# Nanobody variants against a DUF4406 domain-containing protein

The site on this DUF4406 domain-containing protein poses a mixed chemical problem. Its helices and loops place oily side chains, which favor burial, beside charged groups and exposed backbone, which need polar partners once water is displaced. A binder has to accommodate both.

The target sequence is: MSKTIFISQPMGGLSDEQVLQERTAAISKAKALLGEDVAPLETFFDDFGPAAKPLDYLARSIEFLAKADVAIFAPGWKNARGCRIEHQCAEDYGIPVMEV

The starting nanobody is: EVQLVESGGGVVQPGRSLRLSCAASGFTFSDRTMHWVRQAPGKGLEWIGNINKEGSTNYNPSLKSLVTISRDDSTNTLYLQMNSLRAEDTAIYYCARINLSGLYSDNPGPGSFYWGKGTLVTVSS

Co-folded model of the target and the binder:
Amino acid sequence: MSKTIFISQPMGGLSDEQVLQERTAAISKAKALLGEDVAPLETFFDDFGPAAKPLDYLARSIEFLAKADVAIFAPGWKNARGCRIEHQCAEDYGIPVMEV
Amino acid sequence: EVQLVESGGGVVQPGRSLRLSCAASGFTFSDRTMHWVRQAPGKGLEWIGNINKEGSTNYNPSLKSLVTISRDDSTNTLYLQMNSLRAEDTAIYYCARINLSGLYSDNPGPGSFYWGKGTLVTVSS
Repeated sequence: MSKTIFISQPMGGLSDEQVLQERTAAISKAKALLGEDVAPLETFFDDFGPAAKPLDYLARSIEFLAKADVAIFAPGWKNARGCRIEHQCAEDYGIPVMEV
Repeated sequence: EVQLVESGGGVVQPGRSLRLSCAASGFTFSDRTMHWVRQAPGKGLEWIGNINKEGSTNYNPSLKSLVTISRDDSTNTLYLQMNSLRAEDTAIYYCARINLSGLYSDNPGPGSFYWGKGTLVTVSS
């Protein structure tokens, strides 16, 4: 059995490869701490066009957060506006939070 | 390195059809949503639509009846079929793919995409 997890990670200034490496690390740590397999929600929302606003991305992100069994916050999340808002939403609406 | 090279542009008469191609390299094309965007002379960017890795498409509602996006993952090629072309369809047409760091950027926008060089379509009698 596996837990559905939401990954909140800062991405600013990173290459695609660095973003994926940070995500893999967060997934591995979540699996170790939860003691079971995890199923990460696919939150790389690549279907927005170039005119999309930060709030459009955040709105979609919150929709996916609502589906999670656990919300995972990667190192440095406190320095990213979107991550801080996702963290507050998880706490206020009762999604378990894990800071890895 | 990520490369996107559009082709198939040129001068066409109003009412005709045209198919544009975008050759992709430097990434796993079959895993990514791809976009078409155009820019008419002196205008801003206009999103045309996209196609995800499963082949599902979304279109700008104002263009939906005029365009079809498709992909061939075996040749790493993205296509844009345009029908019933009008003078207002004159533009540079770009294919594009979002970079991952842009998804959580405090300032996403055109700089969050990899862009091709564009191909010019001129609709003129």

Structures and outcomes alike are computed, so every verdict comes from a prediction and none from an assay. Numbering runs sequentially along each chain, without an antibody scheme, and CDR1 to CDR3 are the nanobody's variable loops. Every swap is made in the binder, on the best design so far, called the baseline. Only a variant that improves on the baseline replaces it.

1. Arg32 to Asn changes a CDR1 residue that forms a salt bridge with the target's Asp16. The variant's predicted affinity stays about level with the baseline. Asn32 finds no lasting partner, while binder Trp47 gains contact with target Pro50. The bridge appears dispensable, perhaps because water competes well for both charges.

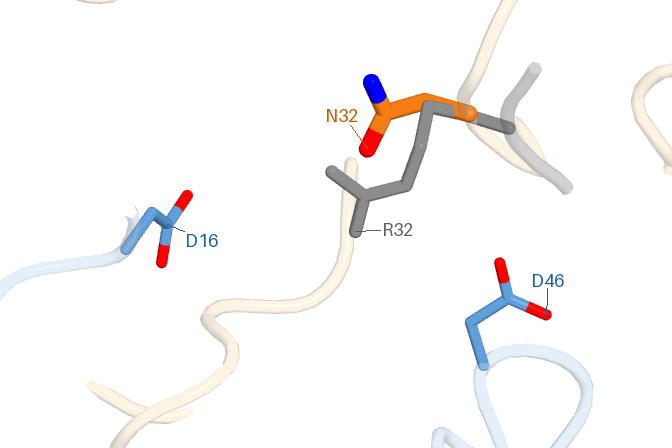
Arg32 to Asn, with the old side chain gray, the new one orange, and target Asp16 and Asp46 blue. Here and below, any dashes link polar atoms that lie close in one sampled model; only those that persist from model to model count as bonds in the text.

2. Phe113 to Leu replaces a CDR3 ring that rests on the target's Gly49 and Pro50. This variant is predicted to bind about as well as the baseline. Leu113 loses those contacts, and binder Val37 also leaves Pro50. New packing elsewhere, including binder Trp47 against that proline, may compensate.

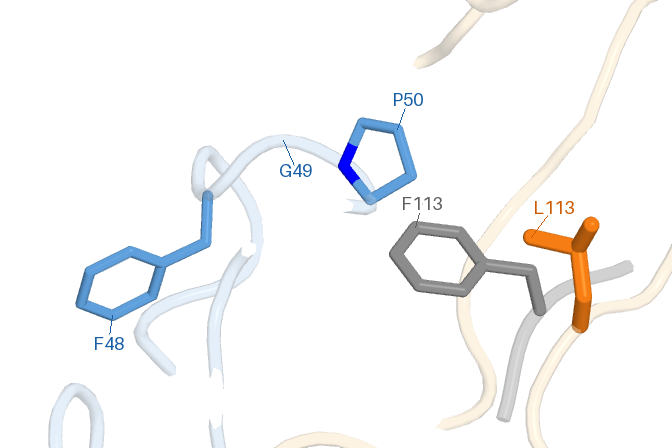
Phe113 to Leu, with target Phe48, Gly49 and Pro50.

3. Arg97 to His and Asp106 to Tyr come together in CDR3. Arg97 pairs with the target's Asp16, while Asp106 holds target Arg81 through a salt bridge, packing and a backbone hydrogen bond. The computed verdict is inconsequential. His97 has no regular partner, but Tyr106 lies against target Pro54, Tyr57, Leu58 and Gly82 and hydrogen-bonds to Ser61 and Glu86. These contacts may offset the lost bridges, though neither swap is tested alone.

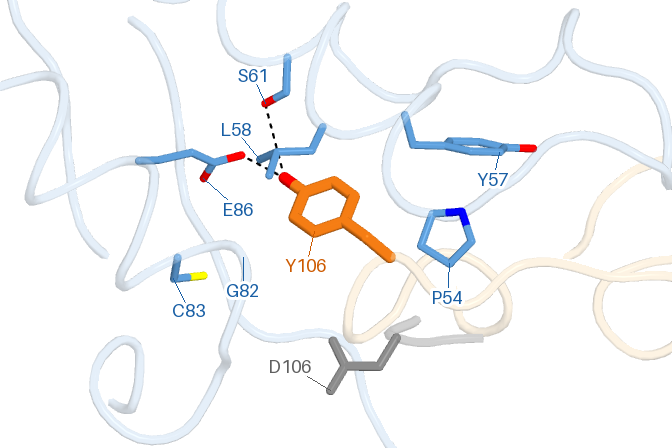
Asp106 to Tyr, with the old binder overlaid on the new pose, near target Pro54, Tyr57, Leu58, Ser61 and Glu86.

4. Tyr104 to Ile alters a CDR3 residue that leans on the target's Met11. Introduced into the baseline, it produces no net change in predicted binding. Ile104 still meets Met11, and binder Leu103 adds contact with target Asp46. The flexible methionine seems content with either an aromatic or an aliphatic neighbor.

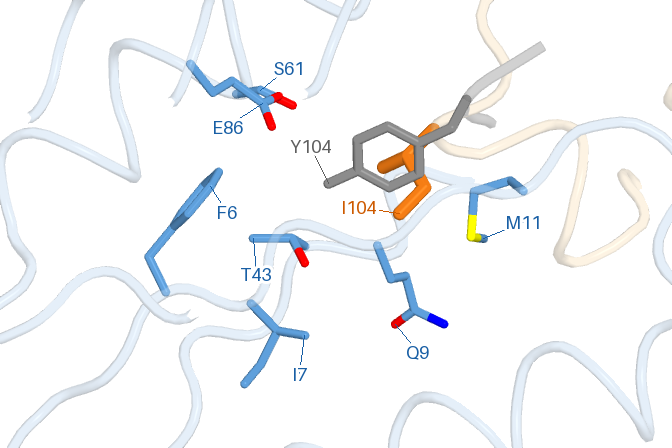
Tyr104 to Ile, among target residues including Gln9, Met11 and Thr43.

5. Gly109 to Leu adds a side chain where CDR3 only grazes the target's Pro50. Against the baseline, modelled binding is equivalent. Leu109 makes no consistent contact, although binder Trp47 reaches target Pro50 and binder Ser105 gains a backbone hydrogen bond to target Arg81. The added bulk probably stays outside the interface.

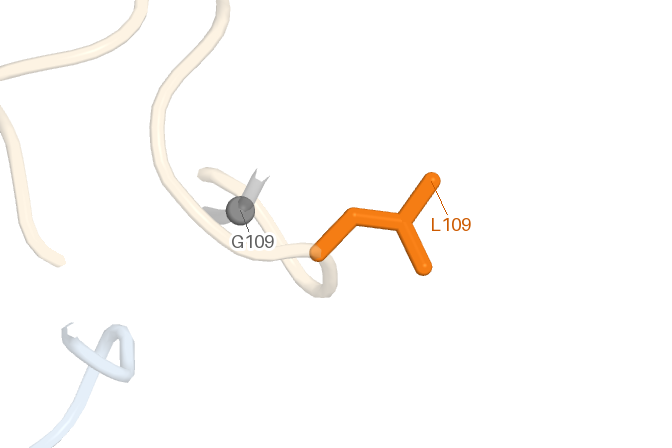
Gly109 to Leu, with the old binder overlaid on the new pose and no target residue near enough to draw.

6. Phe113 to Trp enlarges the ring lying on the target's Gly49 and Pro50. Predicted affinity rises above the baseline, and Trp113 is carried forward. It covers the same residues, while binder Trp47 gains target Pro50, binder Leu103 gains target Asp46, and binder Ile98 leaves target Tyr57. Glycine exposes its backbone and proline offers a ring to stack against, so the broader indole plausibly covers this loop more fully.

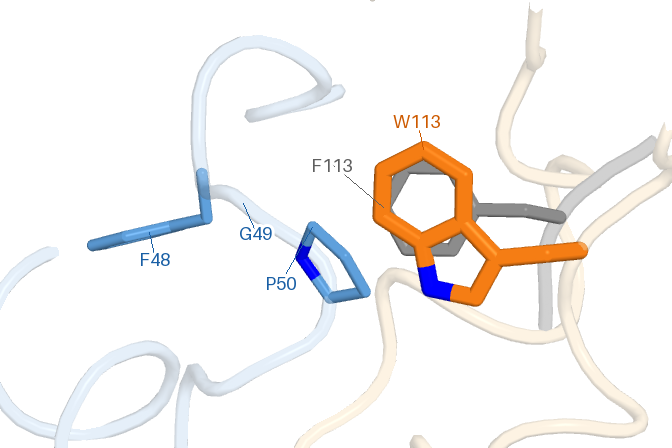
Phe113 to Trp, with target Phe48, Gly49 and Pro50.

7. Asp106 to Pro replaces a residue that now touches the target's Ala80 and Arg81, bonds to the backbone of Arg81 and Gly82, and pairs with Arg81's charge. This variant is predicted to bind worse. Pro106 only brushes target Pro54 and Arg81, and binder Val37 and Trp115 come off target Pro50. The Tyr106 variant also lacks the salt bridge, so the likely difference is that proline supplies no replacement contacts and restricts the loop.

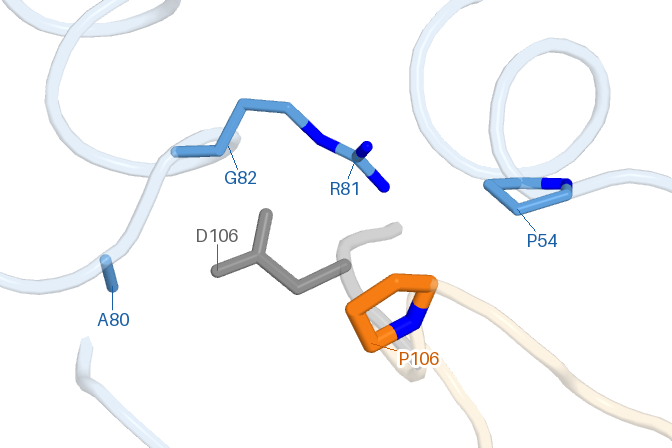
Asp106 to Pro, with target Pro54, Ala80, Arg81 and Gly82.

8. Pro108 to Phe changes a CDR3 residue seated against the target's Pro54. In the baseline, this swap produces a loss in predicted binding. Despite its size, Phe108 merely skims target Pro54 and Arg81. The compact proline probably fits this helix surface better, and may also hold the binder's loop in shape.

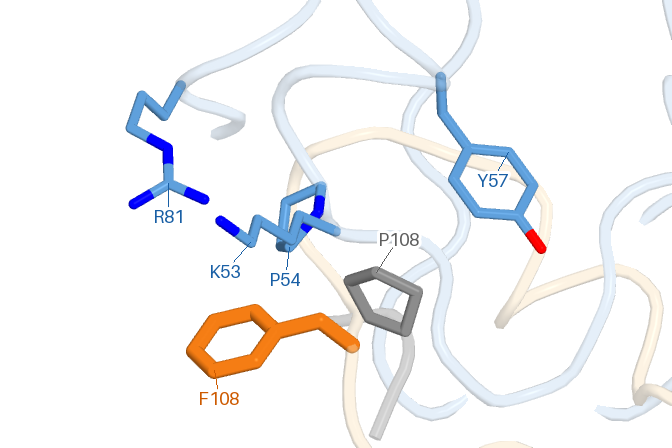
Pro108 to Phe, with target Lys53, Pro54, Tyr57 and Arg81.

9. Leu103 to Val shortens a CDR3 side chain nestled among the target's Phe44, Phe45, Asp46 and Tyr57. The swap leaves predicted binding essentially unchanged. Val103 keeps all of those partners, which suggests that this largely aromatic patch accepts a somewhat smaller aliphatic group.

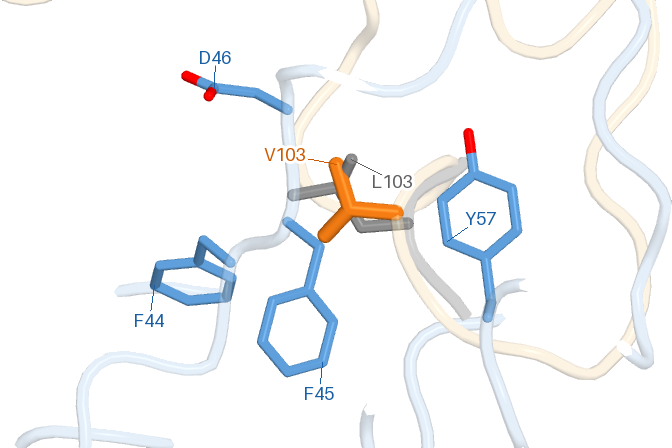
Leu103 to Val, with target Phe44, Phe45, Asp46 and Tyr57.

10. Trp113 to Thr puts a small polar residue in place of the ring over the target's Gly49 and Pro50. Against the baseline, modelled binding is weaker. Thr113 holds neither residue, and the binder shifts. Among other changes, its Val37 leaves target Pro50 and its Leu103 trades target Phe44 for Phe48. Since leucine is tolerated in place of phenylalanine, hydrophobic bulk here may help seat the binder even without direct contact.

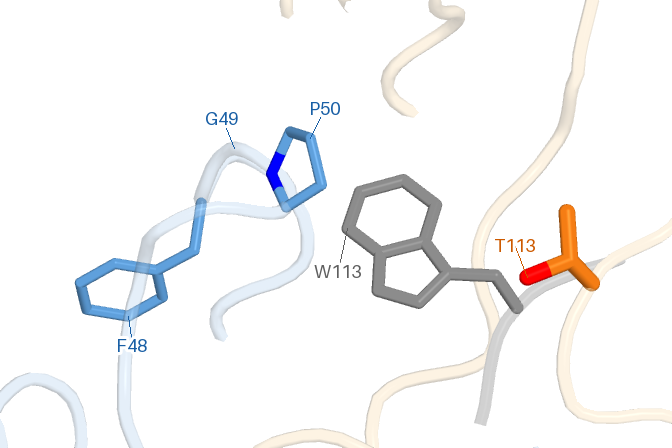
Trp113 to Thr, with target Phe48, Gly49 and Pro50.

11. Lys53 to Leu removes a CDR2 charge that lies just within reach of the target's Glu42. Predicted affinity sinks below the baseline. Leu53 has no stable contact, and binder Thr33, His35 and Ile98 each lose an interaction with target Asp46 or Asp47. Lysine may help align the binder with this acidic stretch through longer-range attraction.

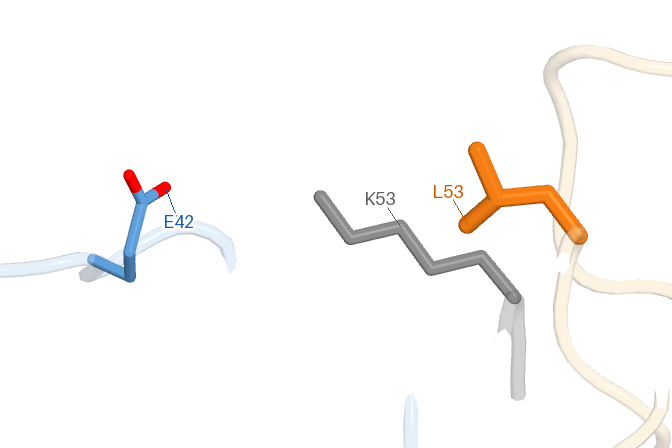
Lys53 to Leu, with target Glu42.

12. Arg32 to Glu and Ser105 to Arg are made together. Arg32 pairs with the target's Asp16, while Ser105 touches target Pro54 and makes a backbone hydrogen bond to Arg81. This variant is predicted to bind far worse. It cannot be placed reliably on the target, so its contacts are unknown. Repulsion between Glu32 and target Asp16, or crowding by Arg105, could be responsible, but the effects cannot be separated.

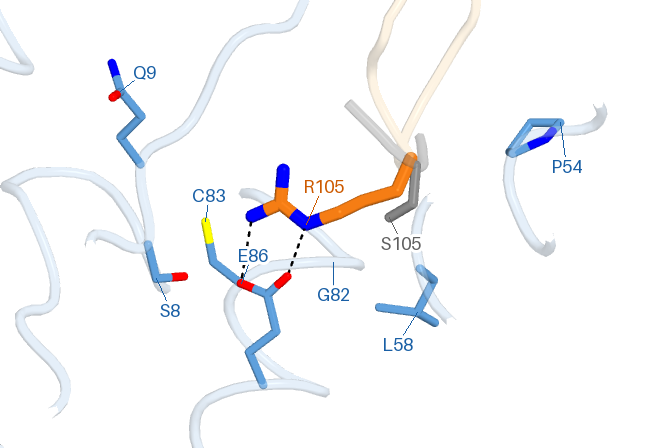
Ser105 to Arg, among target residues including Pro54, Leu58, Gly82 and Glu86.

13. Ile98 to Pro and Tyr104 to Asn both alter CDR3. Ile98 rests on the target's Asp46, while Tyr104 now contacts target Met11, Gly82 and Cys83 and bonds to the Cys83 backbone. The computed verdict is strongly beneficial, and both swaps join the baseline. Pro98 retains Asp46, whereas Asn104 only grazes target Met11 and Tyr57. Binder Ser105 and Pro110 gain target Tyr57 and Pro50 respectively, and binder Thr33 loses its backbone bond to Asp46. These contacts hardly explain so large a gain. A better-shaped loop is possible, but neither swap can claim the credit alone.

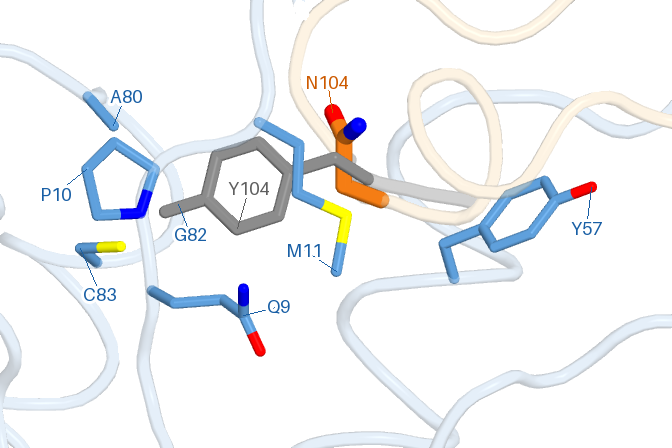
Tyr104 to Asn, among target residues including Met11, Tyr57, Gly82 and Cys83.

14. Arg97 to Tyr accompanies Ser101 to Gly. Arg97 bridges to the target's Asp16, and Ser101 touches target Met11 and bonds to the Leu14 backbone. Together they produce no net change in predicted binding. Tyr97 lacks a lasting contact, while Gly101 sits loosely near target Met11 through Leu14, Asp16 and Val19. As in variant 3, the Arg97 bridge seems expendable.

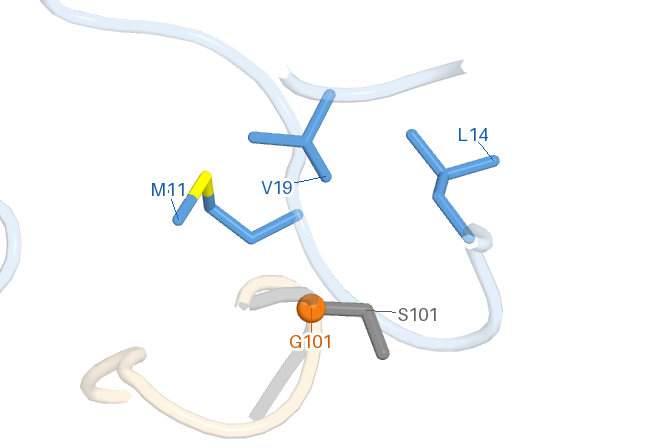
Ser101 to Gly, with target Met11, Leu14 and Val19.

15. Leu103 to Tyr brings a ring to the position contacting the target's Phe44, Phe45, Asp46 and Tyr57. Against the baseline, modelled binding is far weaker. Tyr103 has the same partners, and only binder Ser105's contact with target Tyr57 disappears, so the contacts explain little. Tyrosine may be too long for this patch, or its hydroxyl costly to bury.

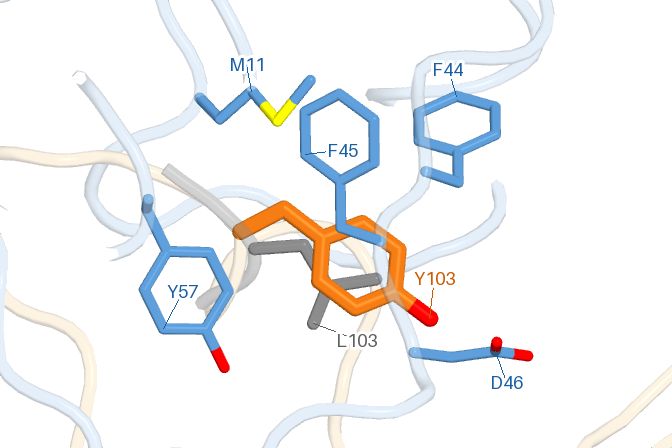
Leu103 to Tyr, with target Met11, Phe44, Phe45, Asp46 and Tyr57.

16. Gly102 to Asn adds a side chain where CDR3 lightly brushes the target's Tyr57. Predicted affinity falls below the baseline. Asn102 remains marginal, but binder Ser101 and Asp106 lose hydrogen bonds to target Leu14 and Arg81 respectively, and binder Pro108 leaves target Pro54. Glycine allows backbone angles that other residues resist, so it probably helps position the surrounding loop.

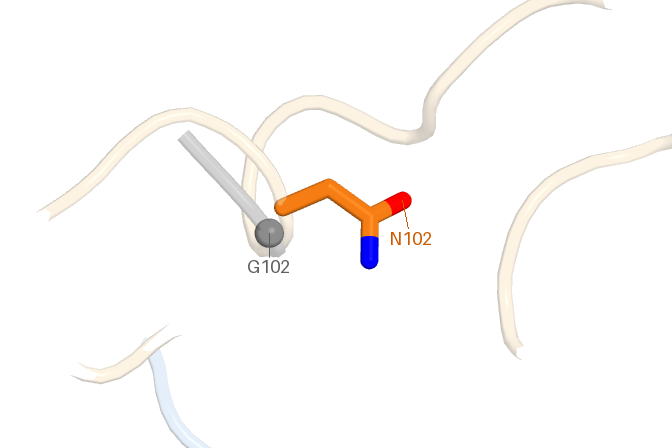
Gly102 to Asn, with no target residue near enough to draw.

17. Leu103 to Asp places a charge where leucine meets the target's Phe44, Phe45, Asp46 and Tyr57. This variant is expected to bind far worse. Asp103 only skims target Met11, Phe45 and Tyr57, while binder Ser105 leaves Tyr57 and binder Asp106 loses its bond to target Gly82. A carboxylate is probably costly to bury among aromatic rings, especially beside another acid.

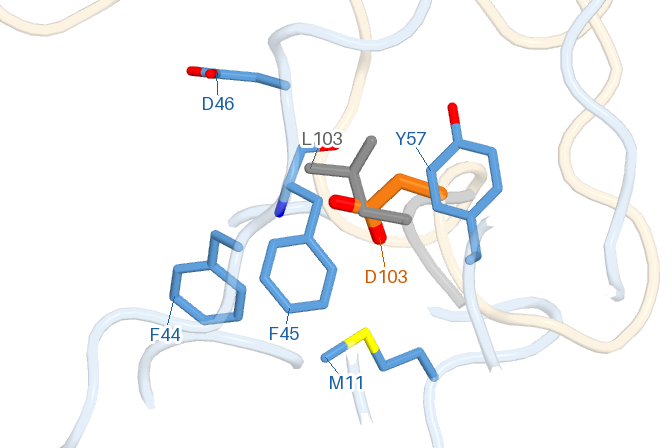
Leu103 to Asp, with target Met11, Phe44, Phe45, Asp46 and Tyr57.

18. Ser101 to Asp is paired with Asp106 to Trp. Ser101 engages the target's Met11 and Leu14, while Asp106 contacts target Ala80, Arg81 and Gly82, with hydrogen bonds and a salt bridge. The computed verdict is strongly detrimental. Asp101 keeps Met11 and bonds instead to the backbone of target Gly13, while Trp106 retains only packing against Arg81. Binder Ser105 loses its bond to Arg81, and binder Pro110 leaves target Pro50. The unreplaced polar network is a plausible cause, though Asp101 may contribute.

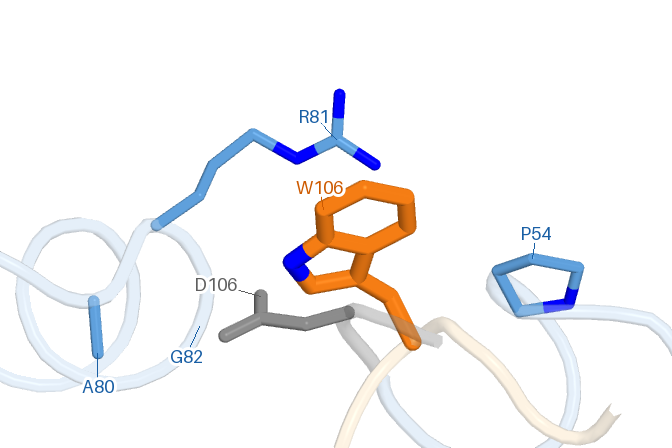
Asp106 to Trp, with target Pro54, Ala80, Arg81 and Gly82.

19. Asn99 to Tyr enlarges a CDR3 residue in glancing contact with the target's Asp16. Introduced into the baseline, it produces a gain in predicted binding and is kept. Tyr99 itself still only grazes Asp16, but binder Tyr114 now lies against that aspartate and hydrogen-bonds to it, as the bridge from binder Arg32 disappears. Binder Thr33 also regains its backbone bond to target Asp46. The benefit therefore looks indirect, perhaps arising from repositioned neighbors.

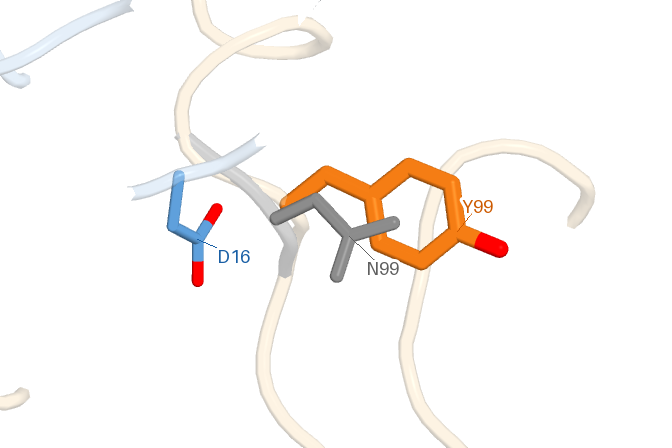
Asn99 to Tyr, with target Asp16.

The best design overall is variant 19, which carries Ile98 to Pro, Asn99 to Tyr, Tyr104 to Asn and Phe113 to Trp. It is predicted to bind far better than the start, with a confidently modelled interface.

Its sequence is: EVQLVESGGGVVQPGRSLRLSCAASGFTFSDRTMHWVRQAPGKGLEWIGNINKEGSTNYNPSLKSLVTISRDDSTNTLYLQMNSLRAEDTAIYYCARPYLSGLNSDNPGPGSWYWGKGTLVTVSS

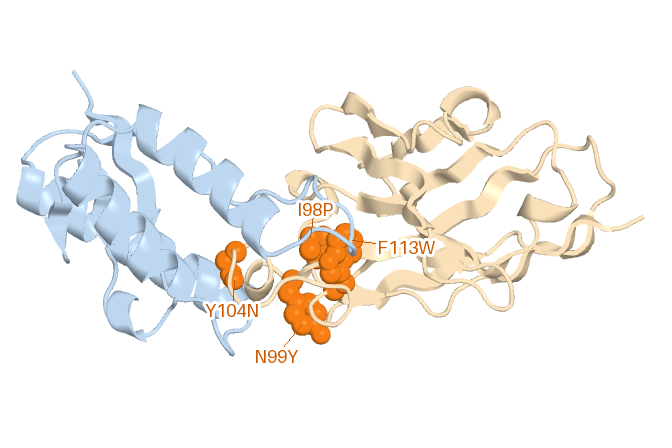
The whole final complex, with the target pale blue, the binder pale orange, and side chains that differ from the start as orange spheres.

The predictions favor a binder whose CDR3 carries most of the interface. Binder position 103 wants a modest aliphatic side chain, leucine or valine, against target Phe44, Phe45 and Tyr57. Position 113 does best with tryptophan over target Gly49 and Pro50, alongside the binder's framework residues Val37, Trp47 and Trp115. Binder Leu100 covers target Val19 and Leu20, and binder Thr33, His35 and Asn50 hydrogen-bond to target Asp46 or Asp47, although no swap tests these positions.

Binder position 106 appears to need polar partners, which aspartate finds at target Arg81 and Gly82 and tyrosine may find nearby. The predictions also favor keeping the binder's Lys53, Gly102 and Pro108, and adding Tyr99 and the Pro98 and Asn104 pair, even though several of these make little direct contact. The individual salt bridges to target Asp16 seem to matter less.

In the binder, the predictions argue against tyrosine or aspartate at 103, threonine at 113 and proline at 106, and against combining Glu32 with Arg105 or Asp101 with Trp106.